Client: The target is a glutaredoxin from Xanthomonadaceae: MDEAELAISHSTPGQRFDGATQAPACAVAPAPKPQAITTDPRAVEFVHGIVRDKPVVLFALEWCEFCWAVRKFFARMAIPYESVDLDSVRYQADDMGLKIRDVLRHDFKAPTIPQVFIGGERVGGSTELFDAMRSGALRKRLDELGVPYDRAQQLDPYTLLPGWVHPRESA

The starting design is a 64-residue minibinder: QLPFPLPPGFFDNEEAFFRYLREYLGERRYRRLFRRFYAHPSRRNRRRFYEFFRRNPRALYFYQ

In silico complex, binder last:
Amino acid sequence: MDEAELAISHSTPGQRFDGATQAPACAVAPAPKPQAITTDPRAVEFVHGIVRDKPVVLFALEWCEFCWAVRKFFARMAIPYESVDLDSVRYQADDMGLKIRDVLRHDFKAPTIPQVFIGGERVGGSTELFDAMRSGALRKRLDELGVPYDRAQQLDPYTLLPGWVHPRESA
Amino acid sequence: QLPFPLPPGFFDNEEAFFRYLREYLGERRYRRLFRRFYAHPSRRNRRRFYEFFRRNPRALYFYQ
């Protein structure tokens, strides 16, 4: 777990995430201590293949509020995407979900969930995605790739974060 | 920290599951997870959460 993404207690009442200054990410528990930090070739092939083959890919967890915010964002923008839900039964056999997480960590330097890939390139987590939307960079990239989206949608994606995420007080 | 293998009775019912989860995570982490669960509050989501981990206990590694 990147300690910086957990430096602020998200359980503090009245606290709201300010996406411009903080990196919201779901805590991803470490693998059991005896597991080696080596990438499985099948997981390597899976991750590199899916991010190359699908224009928009989300690596996510079922019970992660930041993943829910990203999914809601894609739905509101009508952006088609492939979701890799690491903790789903699809990835349970041989701990494939955990092995995929290790590939993200080591090959892509992406230790947290969610993680978004667009056009085979890592965008990052919810903050990086939402910043790309705010700046116009996301629309430009989707246009370059021919990915459809709701061009009329004026959504500020940071409104989709959980209500308990608090903006900075000093702002 | 959650013990693996999980103790007997961990998944007997929803109340046992949430009680054990609270016991092994401690109050602070349990409340944090509980808040994430409450981002979509409903009895349906509580049951879905329990059933999800009952069918895939190793998925708990992602949440501790």

Where do they meet?

Consultant: The site centres on target W63, which binder F37, R48, F49, F52 and Y63 surround. Nearby are the target's acidic E62 and D87 and a hydrophobic patch formed by L61, L86 and L98. Elsewhere, binder R35 reaches target W164, and binder R58 forms a salt bridge with target D95. All structures and binding effects here are computed, not measured.

Client: Binder F37 rests on target W63, while binder Y63 touches target L61, W63 and D87, hydrogen bonding to D87 and the backbone of E62 and W63. What's the likely effect of F37E+Y63S?

Consultant: Likely a large loss in binding, so the starting design remains the parent, on which the next candidate is built. No reliable bound arrangement emerges. Stripping aromatic rings from around target W63 may be responsible, but the two mutations cannot be judged separately.

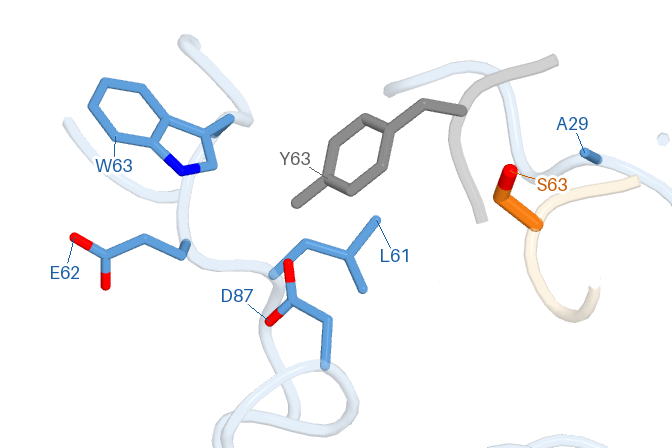
Y63S laid onto the parent's pose near target L61, E62, W63 and D87, with the old side chain gray, the new one orange and target residues blue. In every panel, a dashed line is a polar contact in that particular model; only those that persist from model to model count as bonds in the text.

Client: Binder R35 lies against target W164. Is R35L predicted to improve on the parent?

Consultant: No, a large step backward, with no dependable placement on the target. Arginine can lay its flat, charged tip against a tryptophan ring, which the shorter, neutral leucine probably cannot imitate.

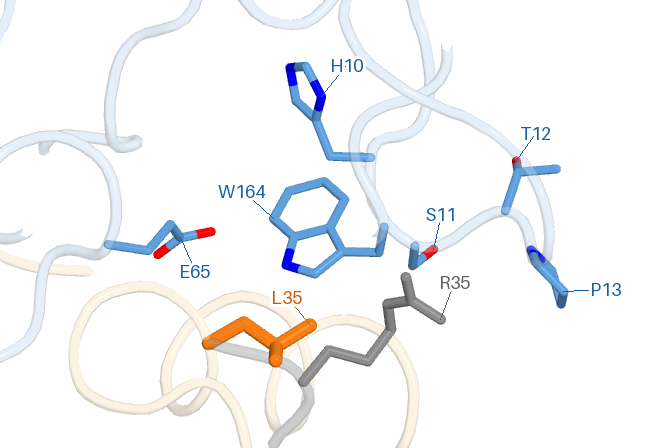
R35L laid onto the parent's pose, near target E65 and W164.

Client: Briefly, at that same contact with target W164: R35M and binding?

Consultant: It is predicted to impair it severely, and again the binder cannot be placed with confidence. Methionine is long and flexible, so reach alone seems insufficient. R35 stays.

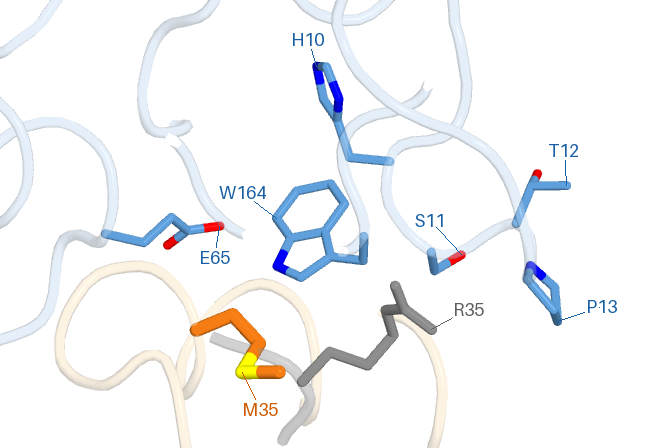
R35M laid onto the parent's pose, near target P13, E65 and W164.

Client: Binder F62 sits against target L61, L86, D87, G97 and L98. Judge F62L: does binding drop?

Consultant: No, predicted binding climbs, and this candidate becomes the parent. L62 keeps those neighbours except G97, and adds packing and a backbone hydrogen bond with target R101. The binder shifts, bringing its R58 against target D95 and its Y61 away from target L98. A smaller hydrophobic side chain may let the helix settle better into this patch.

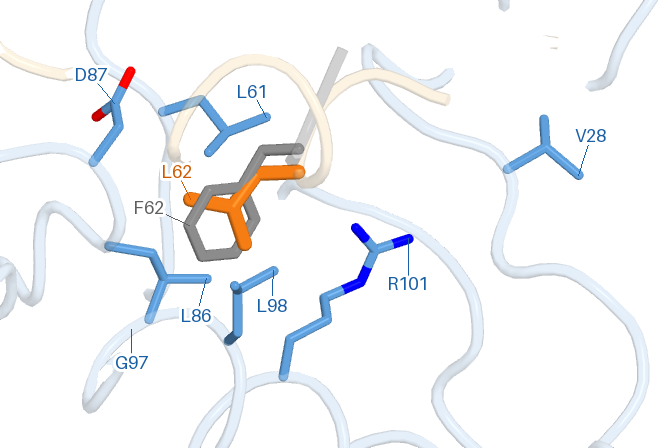
F62L among target L61, L86, D87, L98 and R101.

Client: What's the likely effect of F37Y, where the binder's phenylalanine touches target W63?

Consultant: Likely no real change. Tyrosine keeps that contact and also reaches target W68 as the binder moves, but the extra contact brings no evident benefit. The parent keeps F37.

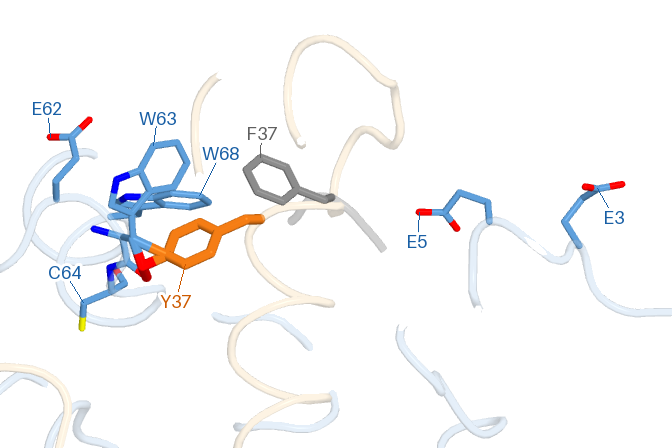
F37Y beside target W63 and W68.

Client: Binder N45 only grazes target E3, E5 and W63. Is N45Y predicted to be an improvement?

Consultant: No, roughly equal, so it is not kept. Tyrosine lies against target W63 in an adjusted pose. That tryptophan may already be covered well enough that another ring adds little.

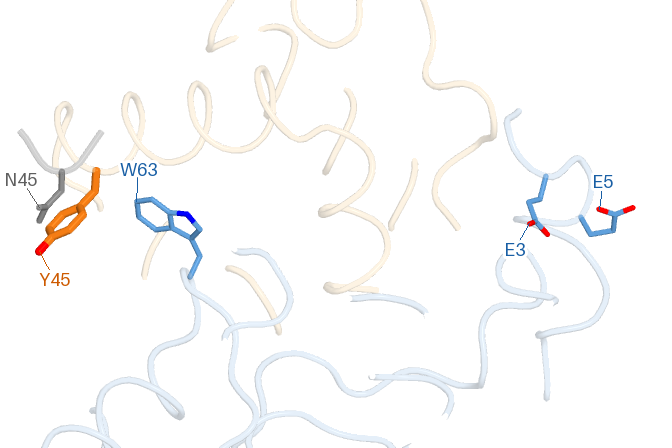
N45Y near target E3, E5 and W63.

Client: Binder F52 presses on target E62, W63 and D87. Briefly: F52H and binding?

Consultant: It improves predicted binding, and the parent now carries F52H+F62L. The binder repositions, with H52 keeping the same neighbours and adding hydrogen bonds to target E62 and D87. Histidine probably suits this spot because it offers both a ring for the tryptophan and polar nitrogens for the carboxylates.

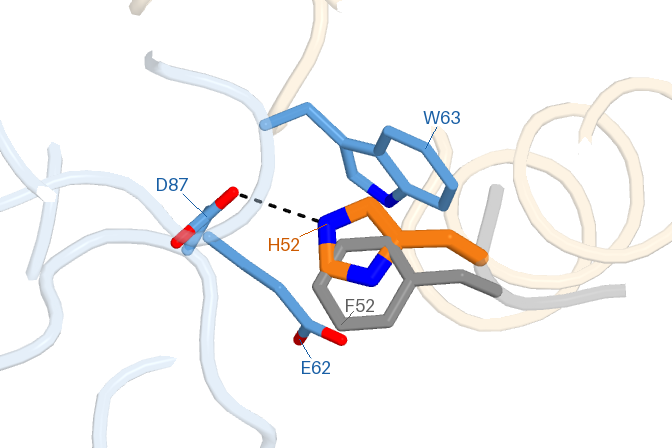
F52H among target E62, W63 and D87.

Client: In this parent, binder R48 touches target W63. Judge R48D: does binding drop?

Consultant: No, it is expected to hold steady. Aspartate still touches target W63, with some movement of the binder. The starting salt bridge to target E62 is already absent in the parent, which may explain why reversing the charge is tolerated. R48 is retained.

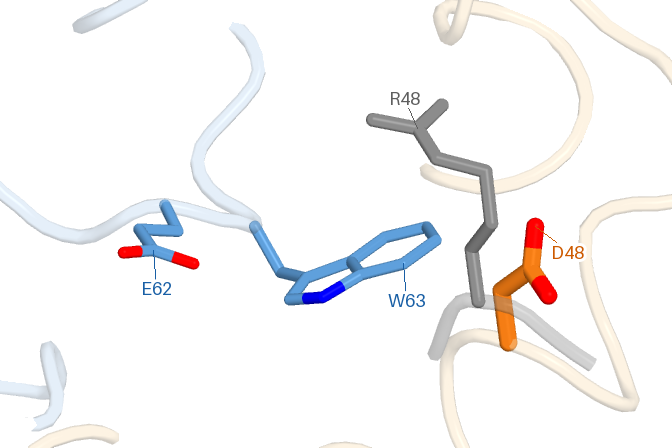
R48D beside target E62 and W63.

Client: Binder Y30 has no persistent target contact, and binder R36 just brushes target E65. What's the likely effect of Y30F+R36F?

Consultant: Likely a gain in binding, and both mutations join the parent. F30 still has no lasting contact, while F36 nestles against target W63, E65 and W68 and makes a backbone hydrogen bond to E65. The changed pose also brings binder N45 onto target W63. A ring spanning the tryptophans is a plausible cause, though this candidate cannot apportion the credit.

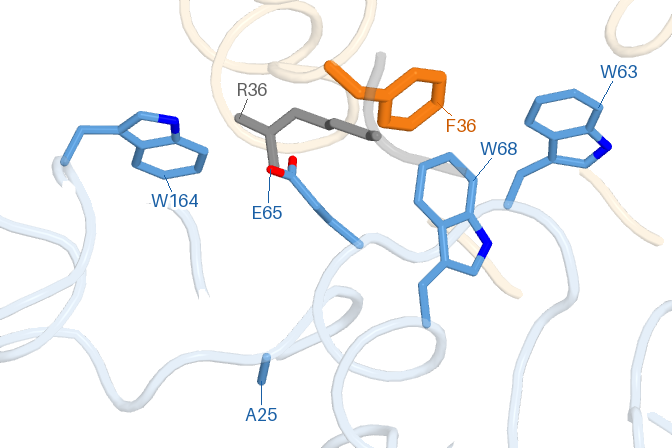
R36F near target W63, E65 and W68.

Client: Binder N13 and H40 lie in loops, neither in stable contact with the target. Is N13S+H40K predicted to beat the parent?

Consultant: No, a large step backward. The candidate has no trustworthy bound pose and is dropped. The parent's contacts do not explain why.

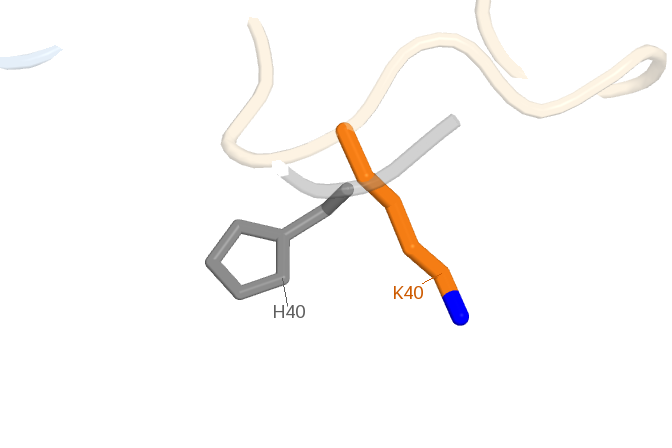
H40K from N13S+H40K laid onto the parent's pose, with no target residue close enough to draw.

Client: Briefly, taking the first of those loop positions alone: N13S and binding?

Consultant: No appreciable predicted effect, so the parent stands. The pose moves, but serine, like asparagine, forms no lasting target contact.

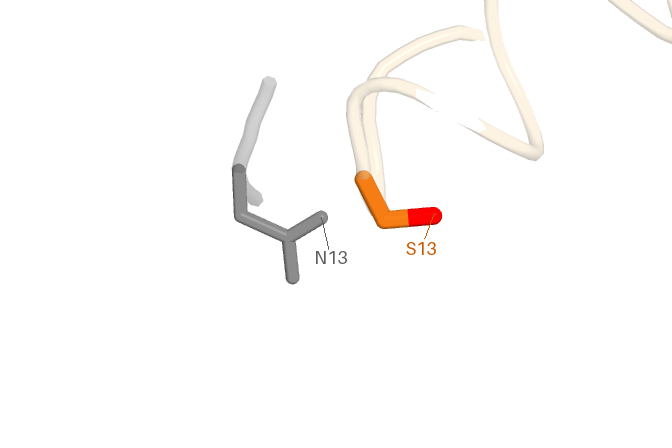
N13S, with no target residue close enough to draw.

Client: Judge H40K alone, at the other loop position: does binding drop?

Consultant: Yes, predicted binding drops sharply, and no reliable placement emerges. H40K is therefore enough to account for the paired loss. Histidine may help shape the binder's loop, but that is conjecture. H40 stays.

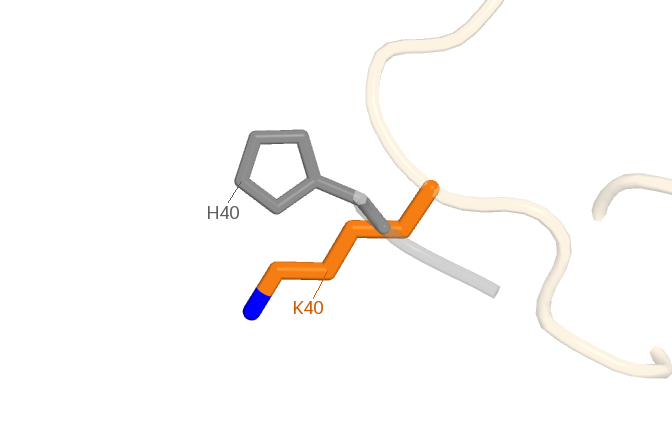
H40K laid onto the parent's pose, with no target residue close enough to draw.

Client: Binder F36 contacts target W63, E65 and W68, with a backbone hydrogen bond to E65. What's the likely effect of F36K?

Consultant: Likely a large loss in binding. Lysine keeps only the contact with target W68, and although the binder moves so that its F4 meets target K33, that does not compensate. Since arginine also makes little contact here, the spot seems to prefer a ring to a positive charge, despite the nearby glutamate. F36 stays.

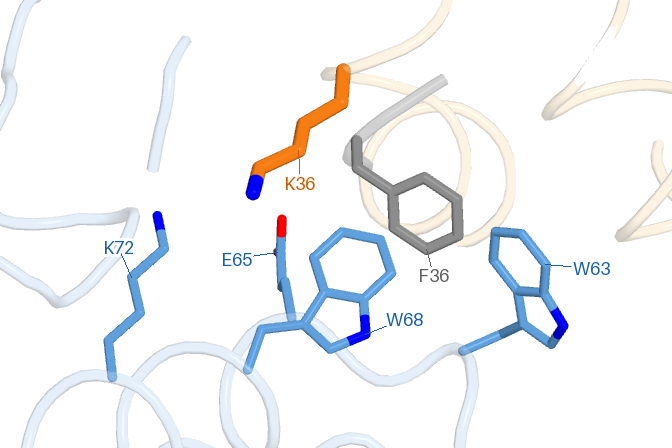
F36K near target W63, E65, W68 and K72.

Client: Binder P41 is a loop residue without a consistent target contact. Is P41Y predicted to be an improvement?

Consultant: No, a step backward, and it is set aside. Tyrosine finds no stable partner, the binder shifts, and its H52 loses the hydrogen bond to target E62. Proline's rigidity may help position the following helix.

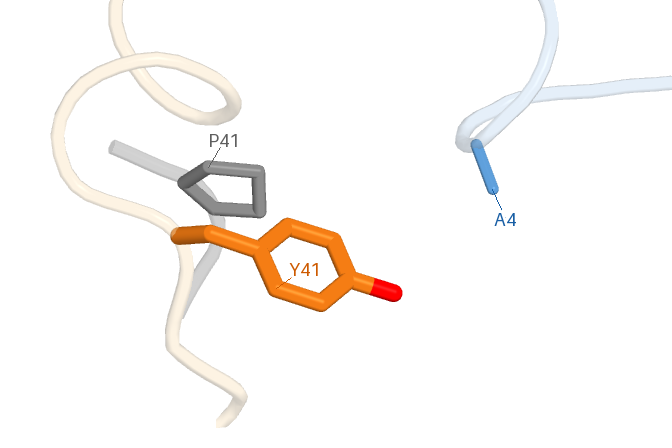
P41Y near target A4, with the parent laid onto the new pose.

Client: Binder S42, in the same loop, also lacks a lasting contact. Briefly: S42D and binding?

Consultant: It impairs modelled binding, so S42 stays. Aspartate gains no regular contact, and in the altered pose binder N45 comes off target W63. The effect may be indirect, through loop shape or added negative charge near an acidic surface.

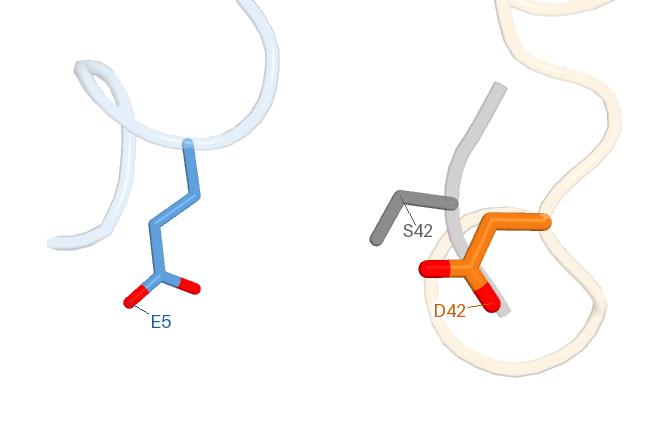
S42D near target E5.

Client: Binder R35 still rests on target W164. Judge R35K: does binding drop?

Consultant: Yes, it is predicted to drop, and the parent is unchanged. Lysine only skims target E65 and W164, and as the binder shifts, its F36 loses packing against E65. Taken with leucine and methionine, this suggests that neither charge nor hydrophobic bulk alone replaces arginine's flat guanidinium group.

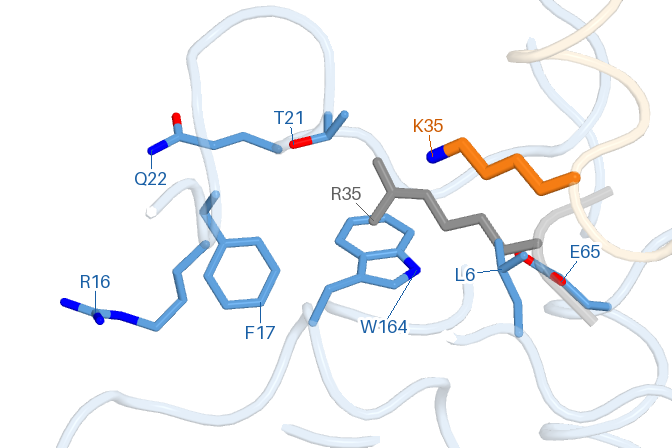
R35K near target F17, Q22, E65 and W164.

Client: Which design comes out best overall?

Consultant: The one carrying Y30F+R36F+F52H+F62L. It is predicted to bind far better than the start, with a confidently modelled interface. Its sequence is: QLPFPLPPGFFDNEEAFFRYLREYLGERRFRRLFRFFYAHPSRRNRRRFYEHFRRNPRALYLYQ

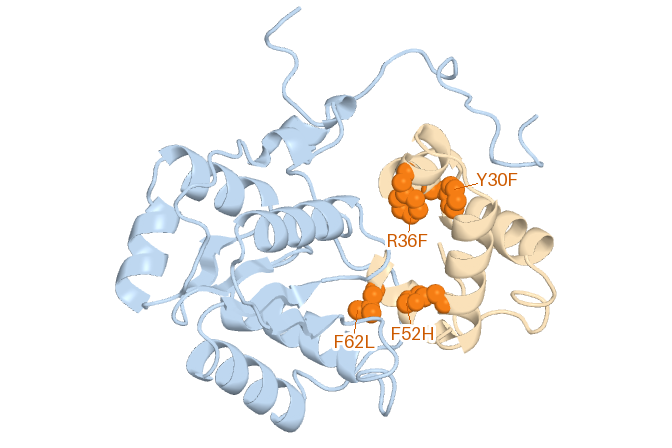
The whole final complex, with the target pale blue, the binder pale orange and the side chains that differ from the start as orange spheres.

Client: So what does this target want from a binder?

Consultant: The predictions favor covering its tryptophans while giving its acidic residues polar partners. On the binder, that means arginine at 35 against target W164, phenylalanine at 36 across target W63 and W68, and histidine at 52 hydrogen bonding to target E62 and D87. At binder 62, leucine is favored over phenylalanine for the patch around target L61, L86 and L98. Binder F49 and Y63 also cover target W63, with Y63 adding hydrogen bonds, and binder R58 pairs with target D95, though no candidate isolates their contributions.

The predictions argue against leucine, methionine or lysine at binder 35, lysine at 36, and removing the rings at 37 and 63 together. They also favor leaving the binder's H40, P41 and S42 loop intact, even though it has no steady hold on the target. Extra contact alone, as with F37Y or N45Y, brings no clear predicted gain.